Client: My starting design is a nanobody against a DUF4365 domain-containing protein from Pseudomonadota.

The target is: MDALLADSDTKEAYSIAYVCAVAASAGYAVATRHHDRDSIDLTIEAGESMRLKIDIQIKATVNLDGDGTTFRYALKQKNYDDLRIETQTPRILVVLHLPPEKEHWLTILDQELTLRNCAYWVCLTGLPVNDNQTSTTIDVPASNSFNTESLIELMRKSRSGRIS

The nanobody is: EVQLVESGGGLVQAGGSLRLSCAASGFTGRIIAMYWYRQAPGKEREWVAAILFFGSTFYADSVKGRFTISRDNSKNTVYLQMNSLKPEDTAVYYCNVLIMESKHHLDNYWGQGTQVTVSS

In silico complex, binder last:
Amino acid sequence: MDALLADSDTKEAYSIAYVCAVAASAGYAVATRHHDRDSIDLTIEAGESMRLKIDIQIKATVNLDGDGTTFRYALKQKNYDDLRIETQTPRILVVLHLPPEKEHWLTILDQELTLRNCAYWVCLTGLPVNDNQTSTTIDVPASNSFNTESLIELMRKSRSGRIS
Amino acid sequence: EVQLVESGGGLVQAGGSLRLSCAASGFTGRIIAMYWYRQAPGKEREWVAAILFFGSTFYADSVKGRFTISRDNSKNTVYLQMNSLKPEDTAVYYCNVLIMESKHHLDNYWGQGTQVTVSS
Repeated sequence: MDALLADSDTKEAYSIAYVCAVAASAGYAVATRHHDRDSIDLTIEAGESMRLKIDIQIKATVNLDGDGTTFRYALKQKNYDDLRIETQTPRILVVLHLPPEKEHWLTILDQELTLRNCAYWVCLTGLPVNDNQTSTTIDVPASNSFNTESLIELMRKSRSGRIS
Repeated sequence: EVQLVESGGGLVQAGGSLRLSCAASGFTGRIIAMYWYRQAPGKEREWVAAILFFGSTFYADSVKGRFTISRDNSKNTVYLQMNSLKPEDTAVYYCNVLIMESKHHLDNYWGQGTQVTVSS
């Protein structure tokens, strides 16, 4: 194959696959909305109920700095301005932290597949408007691991229409 | 243009087996996930199984242990081996493929469906 994805496209593909794996492990479906005009990349839907939904914007980065309790992530201003607004379907940001070396993003062994490192989630709904032009640095709690247990809890909260 | 062609459906007695195929063509970029869904008459469509980019497989509870999803990457084809079929498995089965094109273009594509009918 002569054509290769750029590194940013590859990071996005891995982050989407990560979210798909977490959703599937929790028994949830993943969909896209081709005509959706907001910045949301994926919708996770409950299988049989189909009424429980959460919208997810996904980012991948090799640079996720933190103090052991909280990561700091520079989010494009248009995404911040969009994600802070309350919507009928709850929305979260998921950030996949990747190692700097591409060779370490995915490892396949005989008995296991490892996609490094971890993804974290945050809900920005209701955060204040600001005058920033290019980006807003947001706090992503290190305790907000995006995994099967946390997704089940998030979907449970989406039943009431609020997740934070 | 992306095309998905399902095959392998049909009529089978309860306890029997069928193998569905879905071949994807007409795309550029990378397949992120391949799915099977089904829709019984008068019901909403439900997810059945997934196989992800790196090979991991997942199943709805109702089919675990009976259905197996697999793929052939050289043919861009996903399969669903359905064993121990029950009348409740009667549905139109749809292939769905999540494709990331060369730029932030992520879309699901649907096949036209193949009928599976399980008689008691």

How does it sit?

Consultant: It has no clearly defined position on the target. All structures and binding effects here come from computation rather than experiment. Numbering runs sequentially along each chain, without an antibody scheme. Edits are always in the nanobody, and each mutant is compared with the parent, the best design so far.

Client: What does M100Y+H105Q do in CDR3?

Consultant: Neither original residue has contacts that can be assigned. The mutant is expected to enhance affinity greatly and becomes the parent. Y100 lies against the target's L5, D9, E12, A13 and I16, hydrogen bonding to D9 and E12, while Q105 only grazes target I40. Tyrosine plausibly suits this mixed patch, offering a ring to the hydrophobic groups and a hydroxyl to the acidic ones, though the edits arrive together.

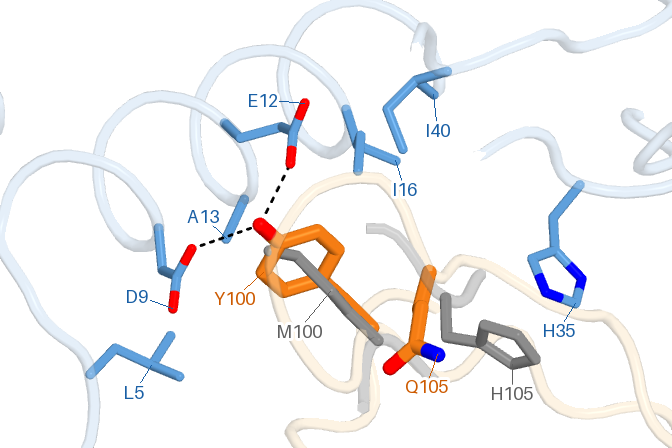
M100Y+H105Q near target L5, D9, E12, A13, I16 and I40, with old side chains gray, new ones orange and target residues blue. Dashes in these pictures mark polar contacts in a single prediction; the text goes by what most predictions agree on, which may be fewer bonds.

Client: And I32L+Y35L in CDR1?

Consultant: I32 rests against the target's A13, I16 and A17, while Y35 brushes its C20 and V30. The mutant scores far below the parent and has no reliable placement. Leucine is as hydrophobic as isoleucine but branches differently, so shape may matter on this helix. Losing the ring at 35 could also be responsible.

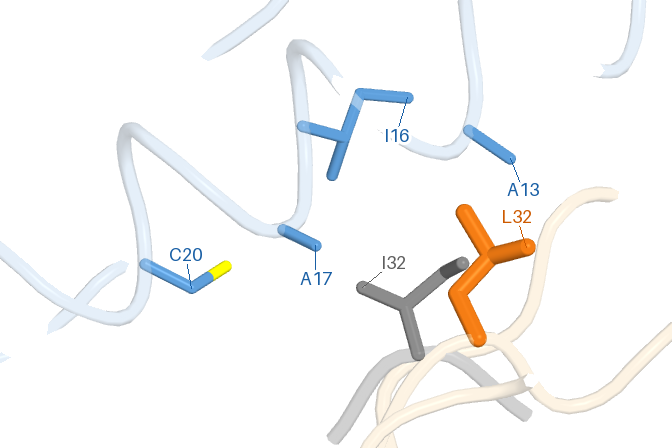
I32L beside target A13, I16, A17 and C20.

Client: What about E101A+K103N?

Consultant: In CDR3, E101 skims target L5, and the backbone of K103 hydrogen bonds to target D9. The pair is predicted to be damaging, so the parent stays. A101 has no lasting contact, and N103 just reaches target R37. Target D9 loses its bonds to positions 100 and 103 but gains one to nanobody H104, whose backbone releases target E12. Nanobody Y37 trades contact with target A29 for a bond to target V30's backbone. The loop seems to settle less favorably.

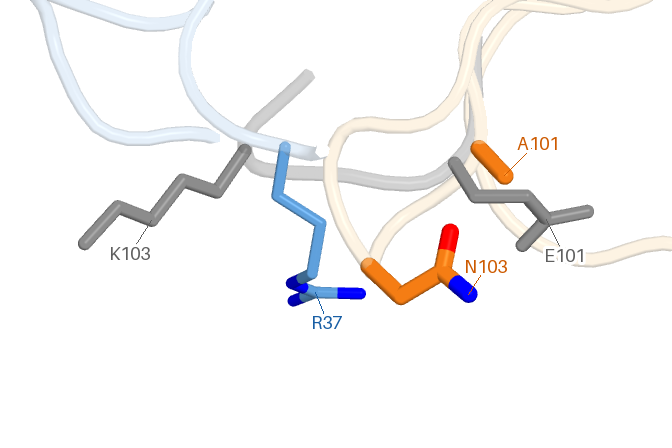
E101A+K103N near target R37, with the old nanobody laid onto the new pose.

Client: How does F54L+L106F fare?

Consultant: F54 in CDR2 contacts the target's Y14, A17, L106 and L113. The nanobody's own L106, in CDR3, nestles among target I16, T32, I40 and L42. This mutant is expected to reduce affinity sharply, and its position becomes uncertain. Leucine may underfill one site, or phenylalanine may crowd the other.

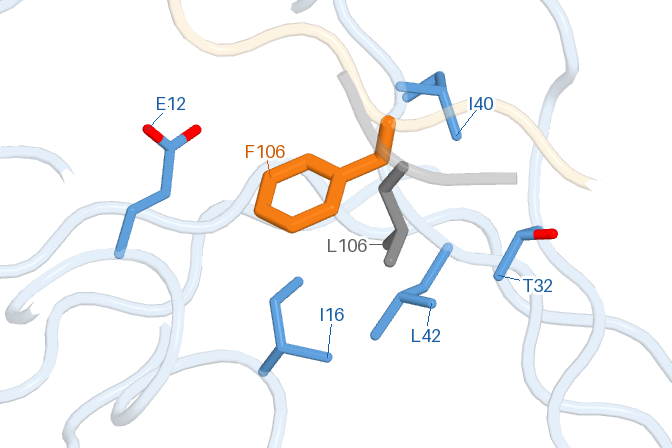
Nanobody L106F among target E12, I16, T32, I40 and L42.

Client: Suppose the edits are Y35I+D107N.

Consultant: Y35 is marginally in touch with target C20 and V30, as D107 in CDR3 is with target T32. The result scores far below the parent, with no settled binding mode. Such light contacts don't explain the loss. Y35 might support the nanobody's own loops, or the charge at 107 might matter.

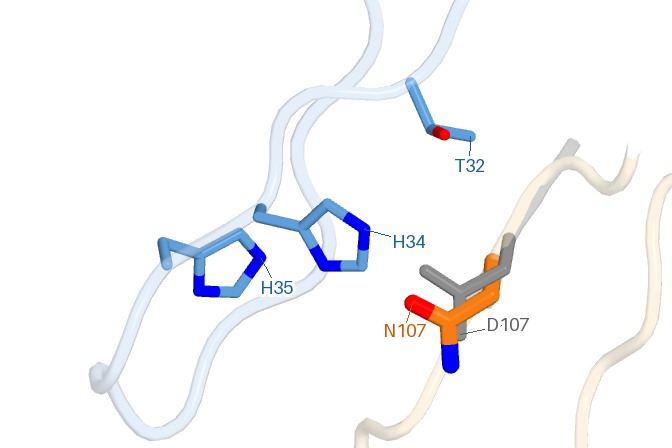
D107N near target T32, H34 and H35.

Client: And I32V+N108A?

Consultant: I32 covers target A13, I16 and A17, and N108 in CDR3 hydrogen bonds with target T32, through both backbone and side-chain groups. The combination is predicted to be severely damaging and leaves no dependable pose. Valine shortens a hydrophobic contact and alanine removes a hydrogen-bonding amide, so either could be the cause.

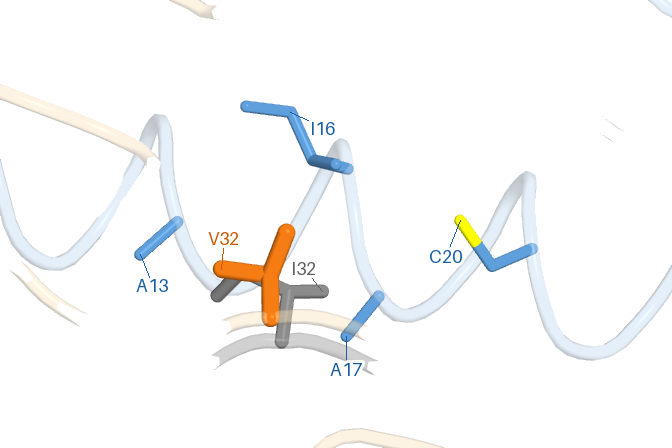
I32V beside target A13, I16, A17 and C20.

Client: What happens with Y35V+Y100N?

Consultant: Y35 sits at the edge of target C20 and V30, while Y100 spans the patch around target D9, E12 and I16. A large drop in affinity is expected, and the nanobody can no longer be placed. Asparagine probably lacks the reach and surface of Y100. However, every mutant replacing Y35 has fared this badly, each with another edit alongside.

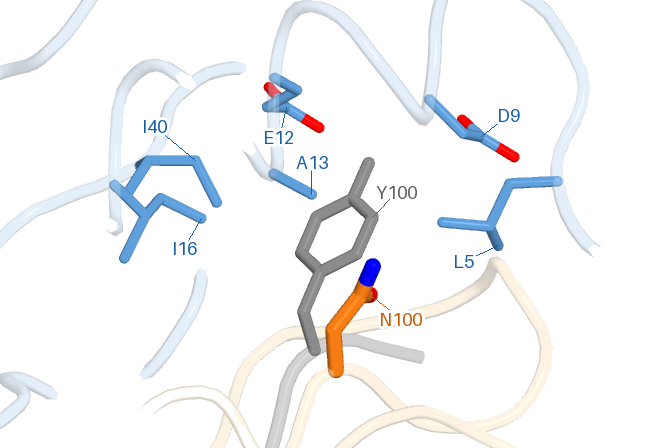
Y100N laid onto the parent's pose, near target L5, D9, E12, A13, I16 and I40.

Client: What about F53M+S102G?

Consultant: F53 in CDR2 leans on target Y14, and S102 in CDR3 grazes target D9. This mutant scores above the parent and replaces it. M53 now contacts target A17, while G102 brushes target L5 and D9. Flexible methionine may fit the helix better, or glycine may ease the CDR3 turn; their shares cannot be separated.

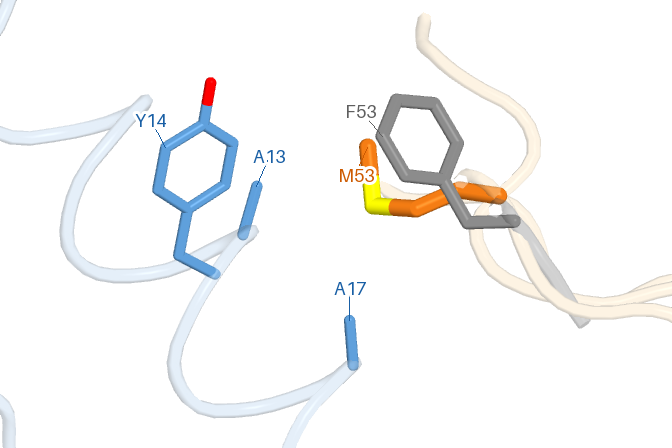
F53M beside target A13, Y14 and A17.

Client: And F54Y+F58G in CDR2?

Consultant: F54 meets the target's Y14, L106 and L113, and F58 lies over its A24 and S25. These edits are expected to reduce affinity and are dropped. Y54 keeps target L106 and L113 but exchanges Y14 for I108. G58 hardly reaches target A24, and M53 loses target A17. Removing the ring at 58 likely costs packing, and the added hydroxyl at 54 may suit its hydrophobic surroundings poorly.

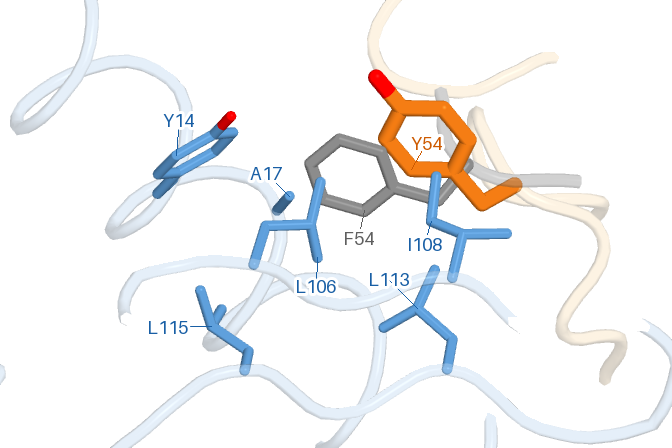
F54Y among target Y14, A17, L106, I108, L113 and L115.

Client: How does R30S+Q105H compare?

Consultant: R30 in CDR1 has only glancing contact with target A3 and Y14, as Q105 does with target I40. The pair is predicted to be tolerated, scoring about level, so the parent stays. S30 skims target L5, and H105 rests against target R37. Since histidine returns without evident cost, the earlier gain from M100Y+H105Q probably owes more to the tyrosine.

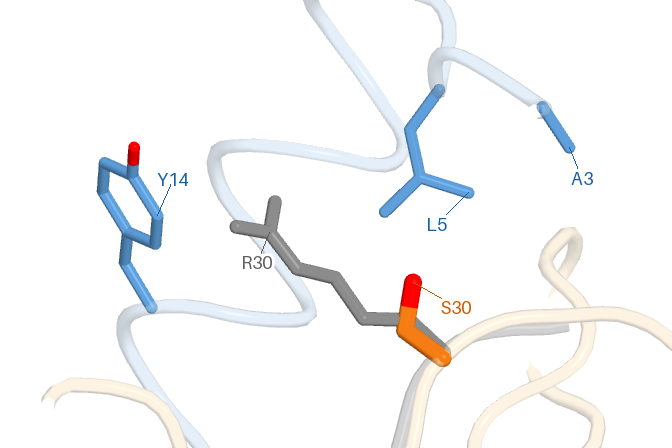
R30S near target A3, L5 and Y14.

Client: What about Y100M+G102S?

Consultant: Y100 contacts target L5, D9, E12, A13, I16 and I40, with hydrogen bonds to D9 and E12. G102 lightly touches target L5 and D9. The mutant scores far below the parent and loses its defined placement. Serine at 102 is compatible with an earlier parent's pose, so the likelier cause is methionine, which has neither tyrosine's ring nor its hydroxyl.

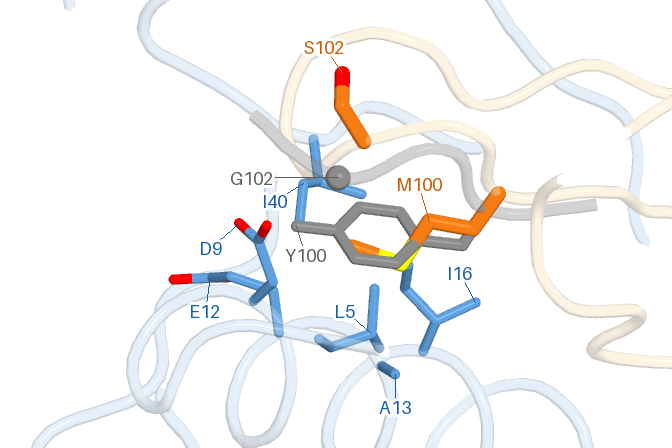
Y100M+G102S near target L5, D9, E12, A13, I16 and I40.

Client: And R30I+E101Y?

Consultant: R30 grazes target A3 and Y14, and E101 has no persistent contact in this parent. The mutant is predicted to be advantageous and is carried forward. I30 sits against target L5, a hydrophobic pairing that neither arginine nor serine achieves as fully. Y101 makes no lasting contact, but it could help indirectly, perhaps by removing a negative charge near an acidic surface.

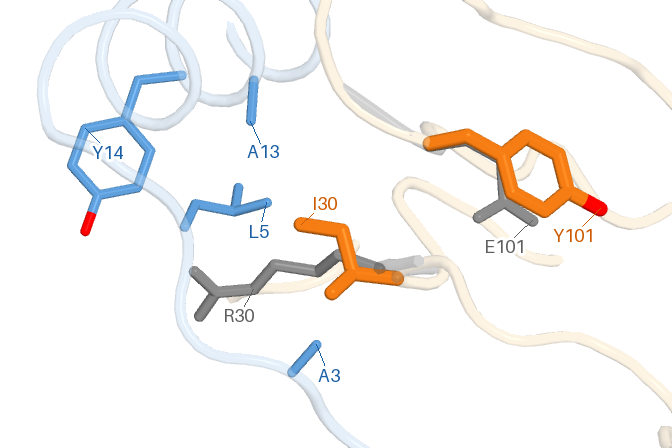
R30I+E101Y near target A3, L5, A13 and Y14.

Client: What does L106A+D107E do?

Consultant: Nanobody L106 occupies the site formed by target I16, T32, I40 and L42, and D107 now hydrogen bonds to target H34. Affinity is expected to stay about the same, so the parent is retained. A106 only brushes target I16, T32 and I40, while E107 preserves the H34 bond. Filling this site appears optional, at least with glutamate next door.

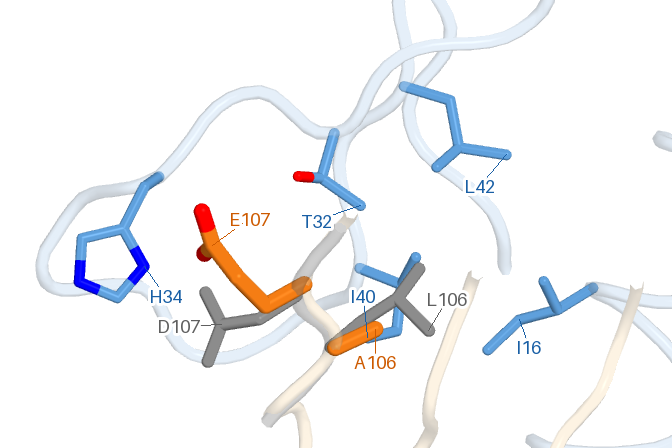
L106A+D107E near target I16, T32, H34, I40 and L42.

Client: And K103G+L106I?

Consultant: K103 bonds to target D9 through its backbone, and nanobody L106 touches target I16, T32, I40 and L42. The mutant scores about level with the parent, which stays. G103 keeps the backbone bond, and I106 meets the same neighbors as leucine. The lysine side chain thus seems dispensable, and the earlier loss with E101A+K103N may reflect loop shape more than lost charge.

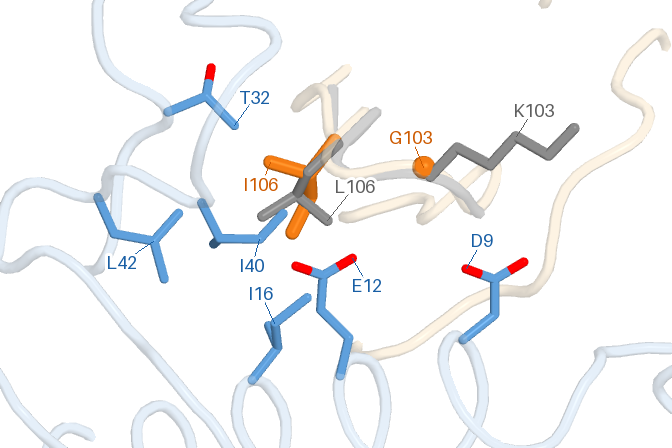
K103G+L106I near target D9, E12, I16, T32, I40 and L42.

Client: What about L106E+D107G?

Consultant: Nanobody L106 sits in that largely hydrophobic site, and D107 bonds to target H34. The pair is predicted to be highly damaging, with no trustworthy pose. Since alanine is tolerated at 106, lost bulk is an unlikely explanation. Burying a charge there is more plausible, as is losing the acidic side chain at 107.

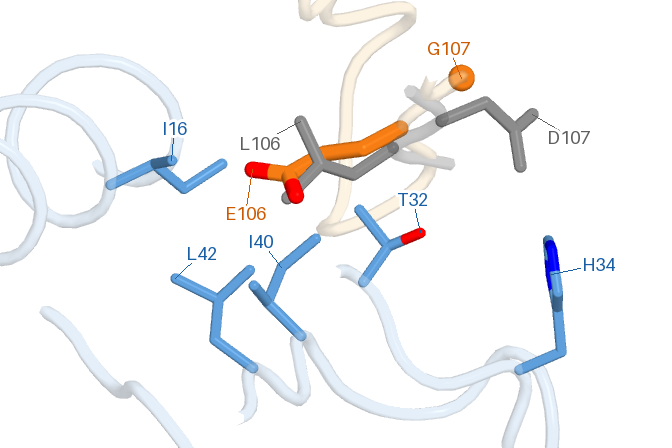
L106E+D107G laid onto the parent's pose, near target I16, T32, H34, I40 and L42.

Client: Which design is best overall?

Consultant: The one carrying R30I+F53M+M100Y+E101Y+S102G+H105Q. It scores far above the start and has a confidently predicted interface.

Its sequence is: EVQLVESGGGLVQAGGSLRLSCAASGFTGIIIAMYWYRQAPGKEREWVAAILMFGSTFYADSVKGRFTISRDNSKNTVYLQMNSLKPEDTAVYYCNVLIYYGKHQLDNYWGQGTQVTVSS

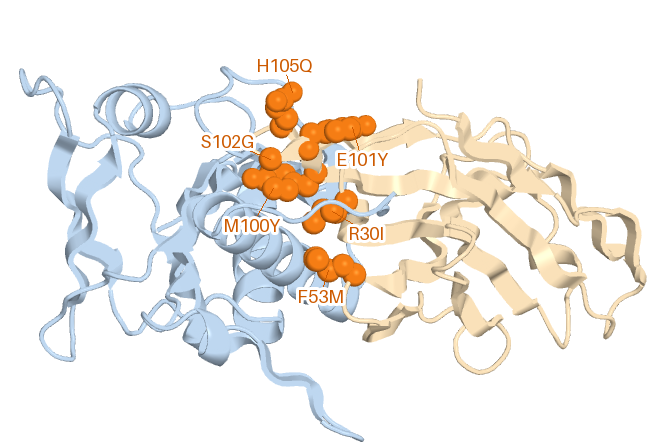
The whole final complex, with the target pale blue, the nanobody pale orange and side chains that differ from the start as orange spheres.

Client: So what does this target want from a binder?

Consultant: The predictions most clearly favor tyrosine at 100, covering target L5, A13 and I16 while hydrogen bonding to D9 and E12. They also favor hydrophobic coverage of the target: I30 at L5, I32 and M53 around A17, L52 at C20 and A21, F54 between Y14, L106 and L113, and F58 over A24 and S25.

The modelled polar anchors are the backbone of 103 to target D9, H104 to target E12, an acidic residue at 107 to target H34, and N108 to target T32's backbone. The framework adds contacts that no mutant tests: Y37 with target A29, W47 with target A24 and G27, and a salt bridge from E44 to target R51.

Positions 103 and 105 allow some variety, and nanobody 106 accepts leucine, isoleucine or alanine. The predictions argue against replacing I32, Y35, F54, F58, Y100 or N108, removing the acid at 107, or putting a charge or an aromatic ring at 106. Because the edits come in pairs, each warning about a single position remains an inference.